The surface this minibinder covers on a GyrI-like domain-containing protein from Roseateles chitosanitabidus combines a proline-rich, largely nonpolar helical stretch with aromatic and charged residues from nearby strands and loops.

Target sequence: MDPKIVDLPEIPVIGMAIDTVPVSPDIPAMWPRFVARMDEIGPVAEPGVSYGVMEGCGPEAASDARLRYMAAVPVTPESALPEGLSRWAIPAGTYAVLRWPFGEIAQGFDFLYRQWLPASSWTLRAGPHFERYGDDFDPRDPNAILEIGLPVNAKASGT

Starting binder, 87 residues: NEVLEEYEELMEKYVDKAYDLIKSGDYTLEEVEEFLEEFEKDAEKFIEKVEKDPSLSRPQKKMIERNLMNAKEMFADELYYALGLQR

This is the structural model for those sequences.
């Protein structure tokens, strides 16, 4: 199962961010606070769509892996930032995007990182990784699928 | 909103339990499975309240349901990872 290579436009988001470590109960702990405030965000660019946006995951093995995670919704560039929330963006560029089972998100990123990327003609680019939940995503569906994405560049042409 | 406060209390309860297990350093596979079963049972009961609450928007309801299911998987990953470190 291979990701698709896509060029994305910039995707501005507003949401709630925390700094933590990759395996942490702090991420689930923040979600109620985000849900309580998410209707303050608008206008949204894609109704029914949400993102998990994260940076600090990379092939560089750091002894103190730090992660920024944001629970977010896509917005227009003109959307106002509510007090206490954060603005970010998924930068324009090339991404490897994989459709993956909802209950196995960590395994999907692990596959992309440890198996697909090393065997591909792509390298990891600096920037956030994402989870995208489309409008048709149904969390009660046992076959629910999300999209997970990595920023990539074509490997340098030294060949 | 009373349901949103209950959501926060539900998650705080299980986040605290997960941290307590991890800090103990000697929990078992059975304790992980019991934790996950208890969480799933409480989450399913809470989802019924969410679906019936007219004060929540459709996006809020969908996000709560998504996050409760995702939280079970994240708790599992965290607790199985820490269990492996006890060796």
């Amino acid at each position: 199962m291979d990701p698709k290579i896509v060029d994305l436009p910039e995707i501005p988001v507003i949401g709630m961010a925390i700094d933590t470590v990759p395996v942490s109960p702090d991420i689930p702990a923040m979600w109620p606070r985000f849900v309580a405030r998410m209707d303050e965000i608008g206008p949204v660019a894609e109704p029914g769509v949400s993102y998990g946006v994260m940076e600090g995951c990379g092939p560089e093995a750091a002894s103190d892996a730090r992660l920024r995670y944001m629970a977010a919704v896509p917005v227009t560039p003109e959307s106002a930032l509510p007090e206490g929330l954060s603005r970010w963006a998924i930068p324009a560029g090339t991404y490897a995007v994989l459709r993956w089972p909802f209950g196995e998100i960590a395994q999907g990123f692990d596959f992309l990182y440890r198996q697909w990327l090393p065997a591909s003609s792509w390298t990891l680019r600096a920037g956030p990784h994402f989870e995208r939940y489309g409008d048709d995503f149904d969390p009660r569906d046992p076959n629910a699928i999300l999209e997970i994405g990595l920023p990539v560049n074509a490997k340098a042409s030294g060949t | 909103n009373e349901v949103l406060e209950e959501y926060e209390e539900l998650m705080e309860k299980y986040v605290d339990k997960a941290y307590d297990l991890i800090k103990s350093g000697d929990y078992t596979l059975e304790e992980v499975e019991e934790f996950l079963e208890e969480f799933e049972k409480d989450a399913e009961k809470f989802i019924e309240k969410v679906e019936k609450d007219p004060s929540l928007s459709r996006p809020q309801k969908k996000m709560i349901e998504r996050n409760l299911m995702n939280a079970k998987e994240m708790f599992a990953d965290e607790l199985y990872y820490a269990l492996g470190l006890q060796r």

Every structure and effect on binding described here comes from computation, not experiment. All mutations are in the binder, and each trial is compared with the current lead, initially the starting design.

## Trial 1

Binder M11, in helix 1, touches target P28 and P32, while N67, in helix 3, meets target W31. What do M11Q and N67D do?

Prediction: The design ranks worse. D67 keeps the tryptophan contact, but Q11 loses target P32, perhaps because a polar amide suits proline rings less well than methionine does.

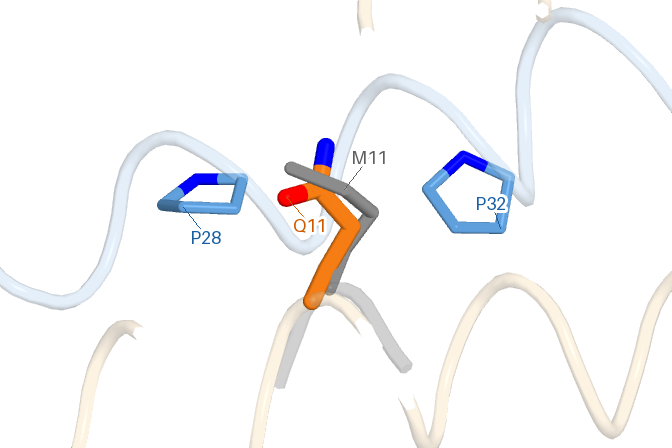
M11Q beside target P28 and P32, with the old side chain gray, the new orange and target residues blue. Only one of the repeated predictions is pictured each time, with dashes for its possible hydrogen bonds; the text follows the consensus of the predictions, so the two can differ.

## Trial 2

Binder L4, in helix 1, rests against target A36, and R58, in helix 3, has no lasting partner. How do L4F and R58K fare?

Prediction: Computed binding goes down sharply. F4 adds target V35 and K58 stays unengaged, while binder N70 and M74 lose target W31. The larger ring may disturb the fit.

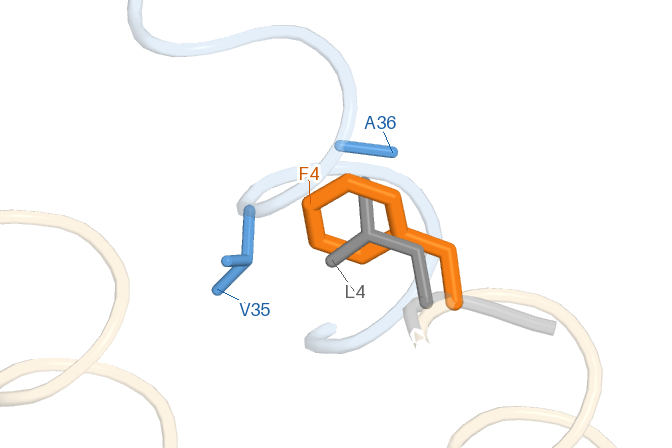
L4F beside target V35 and A36.

## Trial 3

In helix 3, binder Q60 hydrogen-bonds to the backbone of target V35 and touches M38 and D39; binder D77 grazes target V23 and A106. What follows from Q60M and D77F?

Prediction: The pair is expected to reduce affinity greatly. M60 retains only target V35, and F77 merely brushes target V23. Methionine's side chain cannot donate the hydrogen bond, a likely cost.

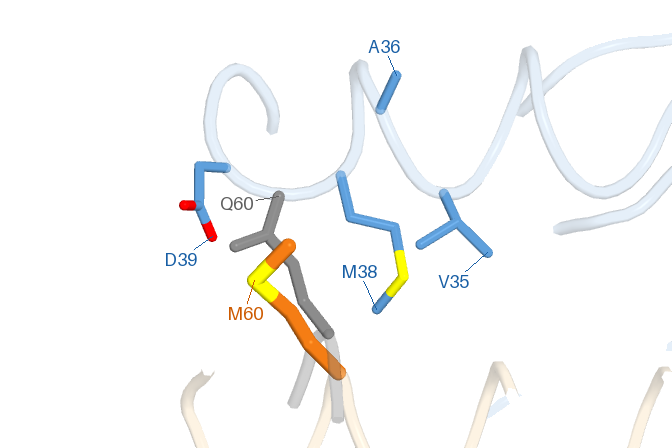
Q60M with target V35, A36, M38 and D39.

## Trial 4

Binder V15, in helix 1, contacts target P25 and A29, and N67 lies against target W31. What happens with V15L and N67D?

Prediction: The design ranks better and becomes the current lead. L15 keeps valine's partners, D67 adds target P28, and helix 1 gains contacts with target A29, W31 and P32. Leucine, longer and more helix-friendly, may seat that helix better, though neither mutation is tested alone.

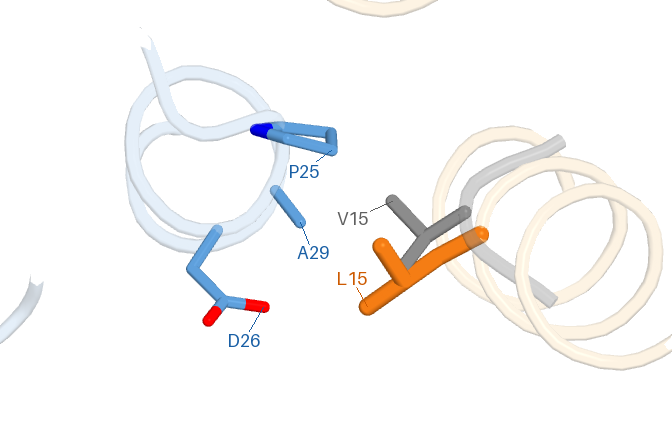
V15L with target P25, D26 and A29.

## Trial 5

Binder E8, in helix 1, touches target P32, and I64, in helix 3, touches target V35. Do E8R and I64Q matter?

Prediction: They are predicted to be harmless but are not kept. R8 only skims target R33, and Q64 target V35. Binder Q60 gains a hydrogen bond to the backbone of target A36, which may compensate.

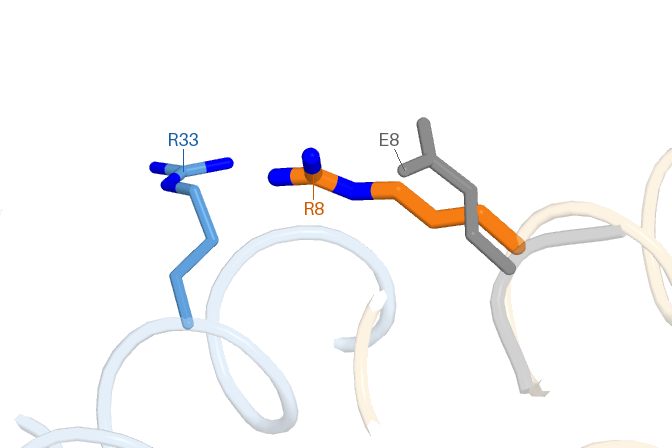
E8R near target R33, with the old binder laid onto the new pose.

## Trial 6

Binder L4 meets target A36, while M63, in helix 3, nestles among target W31, M38, S50 and Y133. What about L4Y and M63H?

Prediction: The variant ranks far worse. It cannot be placed reliably, so its contacts are unknown. Rigid, polar histidine may fit poorly where methionine sits, or a ring at position 4 may again interfere.

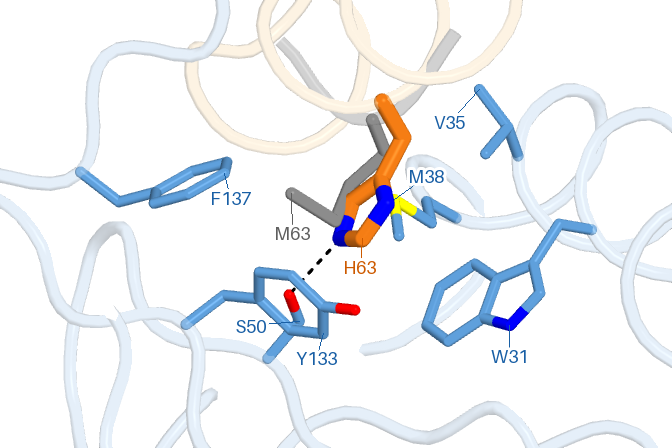
M63H among target W31, M38, S50 and Y133.

## Trial 7

Binder D67 contacts target P28 and W31, and D77 now touches target V23. How does the design respond to D67Y and D77M?

Prediction: Computed binding drops steeply. No trustworthy arrangement of the complex emerges, so crowding by tyrosine near target W31 is only a guess.

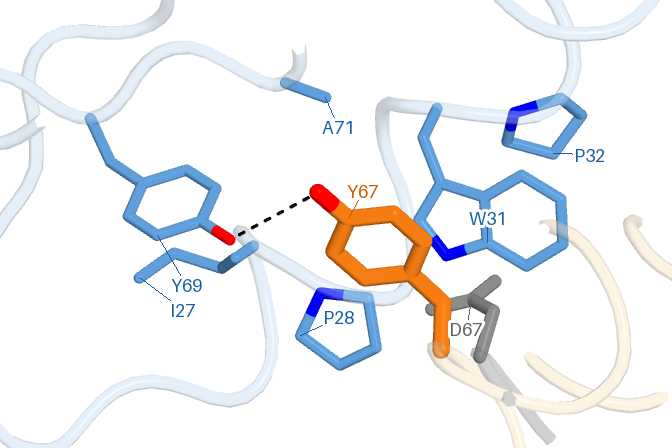
D67Y with target P28, W31, Y69 and A71.

## Trial 8

Binder N70, in helix 3, leans on target F102, a turn beyond D67 and its target partners P28 and W31. What if D67Y comes with N70G?

Prediction: This design is predicted to bind much more weakly. Y67 trades target P28 for A71, and G70 hardly reaches target F102. Tyrosine's bulk and glycine's tendency to loosen helices could both contribute.

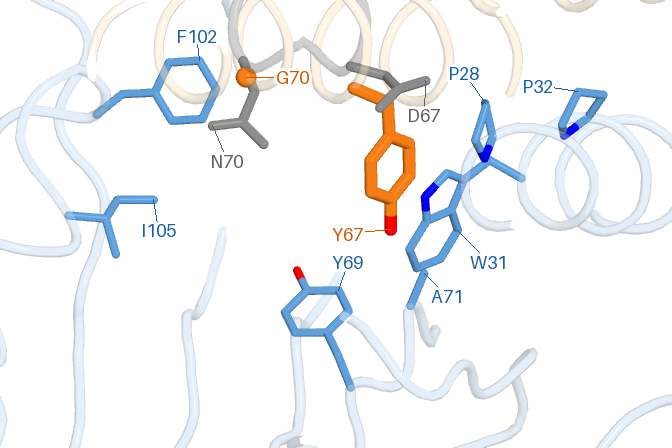
D67Y and N70G with target P28, W31, A71 and F102.

## Trial 9

Binder R66, in helix 3, contacts target W31, F102, F137 and P139, hydrogen-bonds to Y133 and forms a salt bridge with E131. Binder R58 is unengaged. Where do R58F and R66S leave the design?

Prediction: It ranks far worse, with no dependable model of the complex. Serine is probably too short to replace arginine among these aromatic rings.

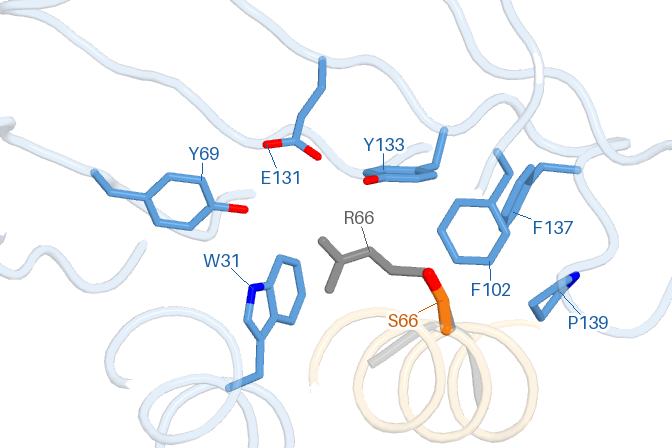
R66S near target W31, F102, E131 and Y133, with the variant laid onto the earlier pose.

## Trial 10

Binder E8 touches target P32, and Q60 hydrogen-bonds to target V35's backbone. What comes of E8K and Q60G?

Prediction: The pair is predicted to be very harmful. The binder shifts, K8 finds no stable partner, and G60 only grazes target V35 and M38. Since a positive charge at position 8 is tolerated in trial 5, losing glutamine is the likelier cause.

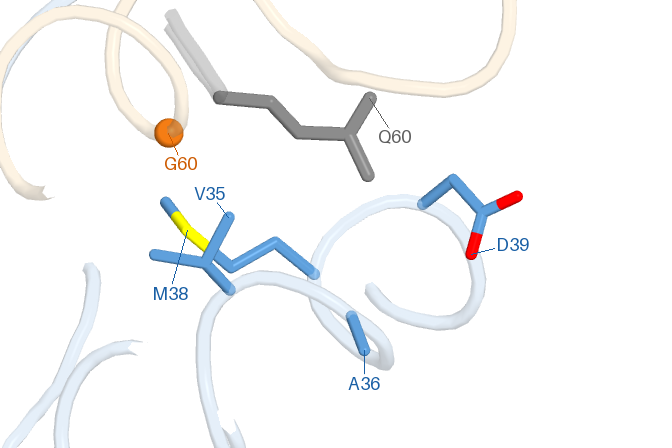
Q60G with target V35, A36, M38 and D39.

## Trial 11

Binder E8 sits against target P32, and M74, in helix 3, against target V23, I27 and P28. What is the effect of E8D and M74V?

Prediction: Computed binding goes up, making this the current lead. D8 keeps target P32, while V74 lies against target P25 and P28. Compact valine may suit these prolines, but the two mutations' contributions cannot be separated.

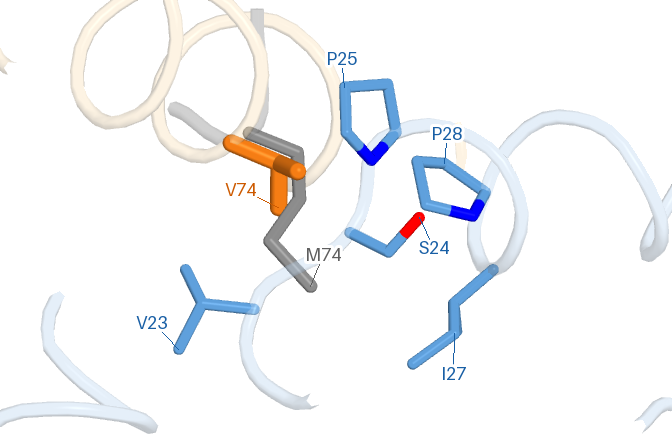
M74V with target V23, P25, I27 and P28.

## Trial 12

Binder M11 spans target P28, A29 and P32, and N70 contacts target F102. How do M11Q and N70Y compare with the current lead?

Prediction: They rank far worse. Yet Q11 hydrogen-bonds to target P28's backbone, and Y70 reaches target P28, F102 and I105. These contacts do not explain the loss.

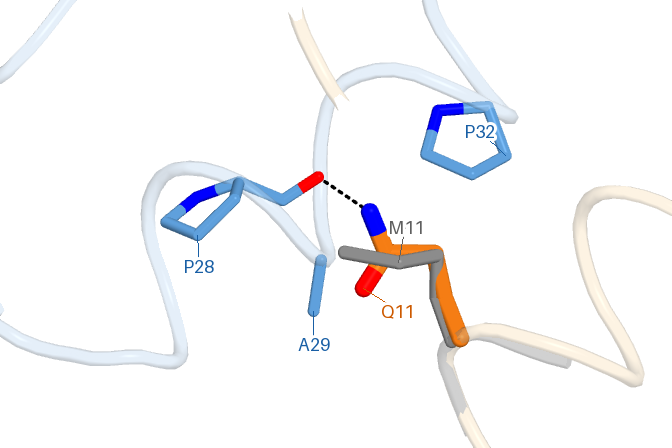
M11Q with target P28, A29 and P32.

## Trial 13

Binder M11 covers the same patch, and R66 lies among target W31, F102, Y133, F137 and P139. What do M11Q and R66Q bring?

Prediction: Much weaker binding is expected. Q11 again bonds to target P28. Q66 hydrogen-bonds to target S50 but loses W31, F102 and the bond to Y133, suggesting that arginine's reach and charge matter.

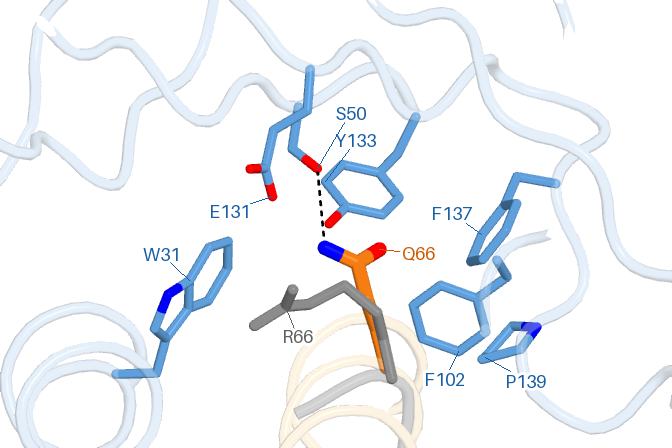
R66Q with target W31, S50, F102 and Y133.

## Trial 14

Binder P59, early in helix 3, just brushes target M38, while M11 covers target P28, A29 and P32. What happens with M11Q and P59F?

Prediction: Computed binding is about unchanged, and the current lead stays. Q11 repeats its backbone bond, and F59 contacts target M38, G48, V49, S50 and V73. Both mutations may be neutral, or one may offset the other.

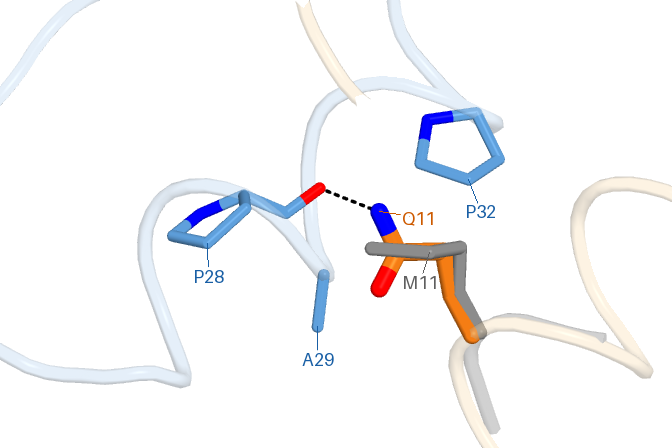
M11Q beside target P28, A29 and P32.

## Trial 15

With binder P59 near target M38 and R66 among the target's aromatic rings, how does P59F fare alongside R66Q?

Prediction: The combination ranks far worse, and its placement is uncertain. Because P59F is tolerated in trial 14, suspicion falls on the missing arginine.

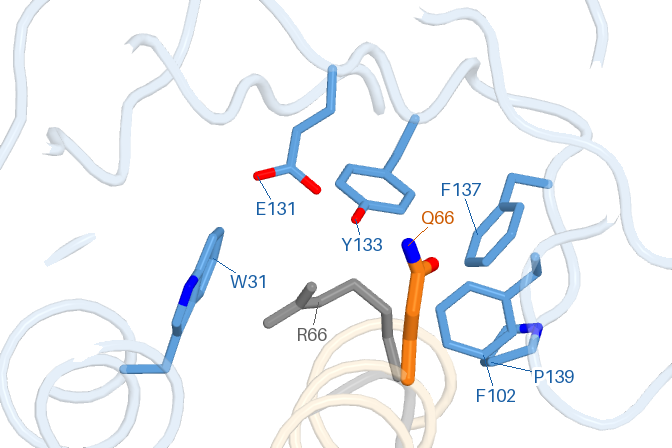
R66Q near target W31, F102, Y133 and F137, with the variant laid onto the earlier pose.

## Trial 16

Binder E51, in helix 2, forms a salt bridge with target R140. K62, in helix 3, hydrogen-bonds to the target backbone at G48, G134 and D135. What do E51A and K62R change?

Prediction: They are expected to reduce affinity substantially. The bridge and those bonds vanish, and R62 only skims target F137 and P139. Either loss could be responsible.

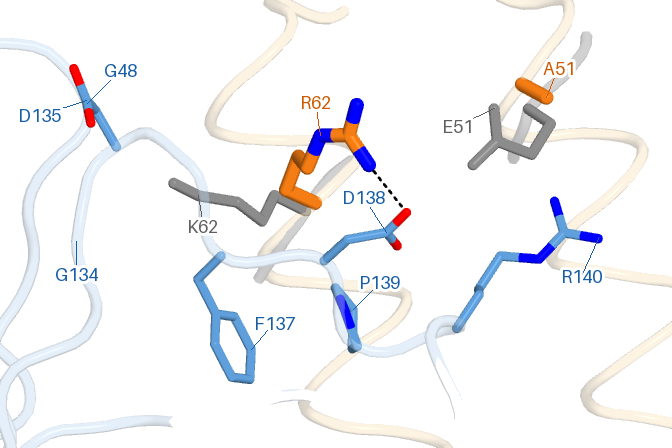
K62R and E51A with target G48, G134, D135 and R140.

## What this target wants

The best design comes from trial 11, carries E8D, V15L, N67D and M74V, and ranks far better than the start.

Final sequence: NEVLEEYDELMEKYLDKAYDLIKSGDYTLEEVEEFLEEFEKDAEKFIEKVEKDPSLSRPQKKMIERDLMNAKEVFADELYYALGLQR

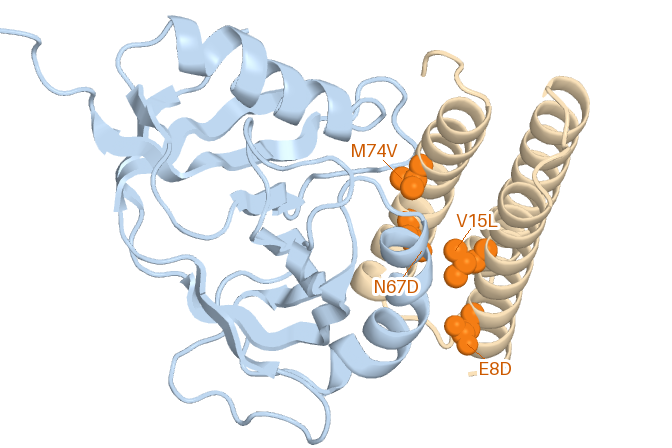
The final complex, with the target pale blue, the binder pale orange and side chains that differ from the start as orange spheres.

Mutations come in pairs here, so preferences at single positions are inferences. Along binder helix 3, the predictions favor arginine at 66 among the target's aromatics, glutamine at 60 and lysine at 62 for backbone hydrogen bonds, and flexible methionine at 63. They also favor keeping binder E51 opposite target R140.

Against the target's proline-rich stretch, they favor aliphatic side chains at binder 15 and 74, probably methionine at 11, and short aspartates at 8 and 67. They disfavor aromatic rings at binder 4, 67 and 70, glycine at 60 or 70, and every tested replacement of Q60 or R66. Extra contacts alone do not ensure tighter predicted binding.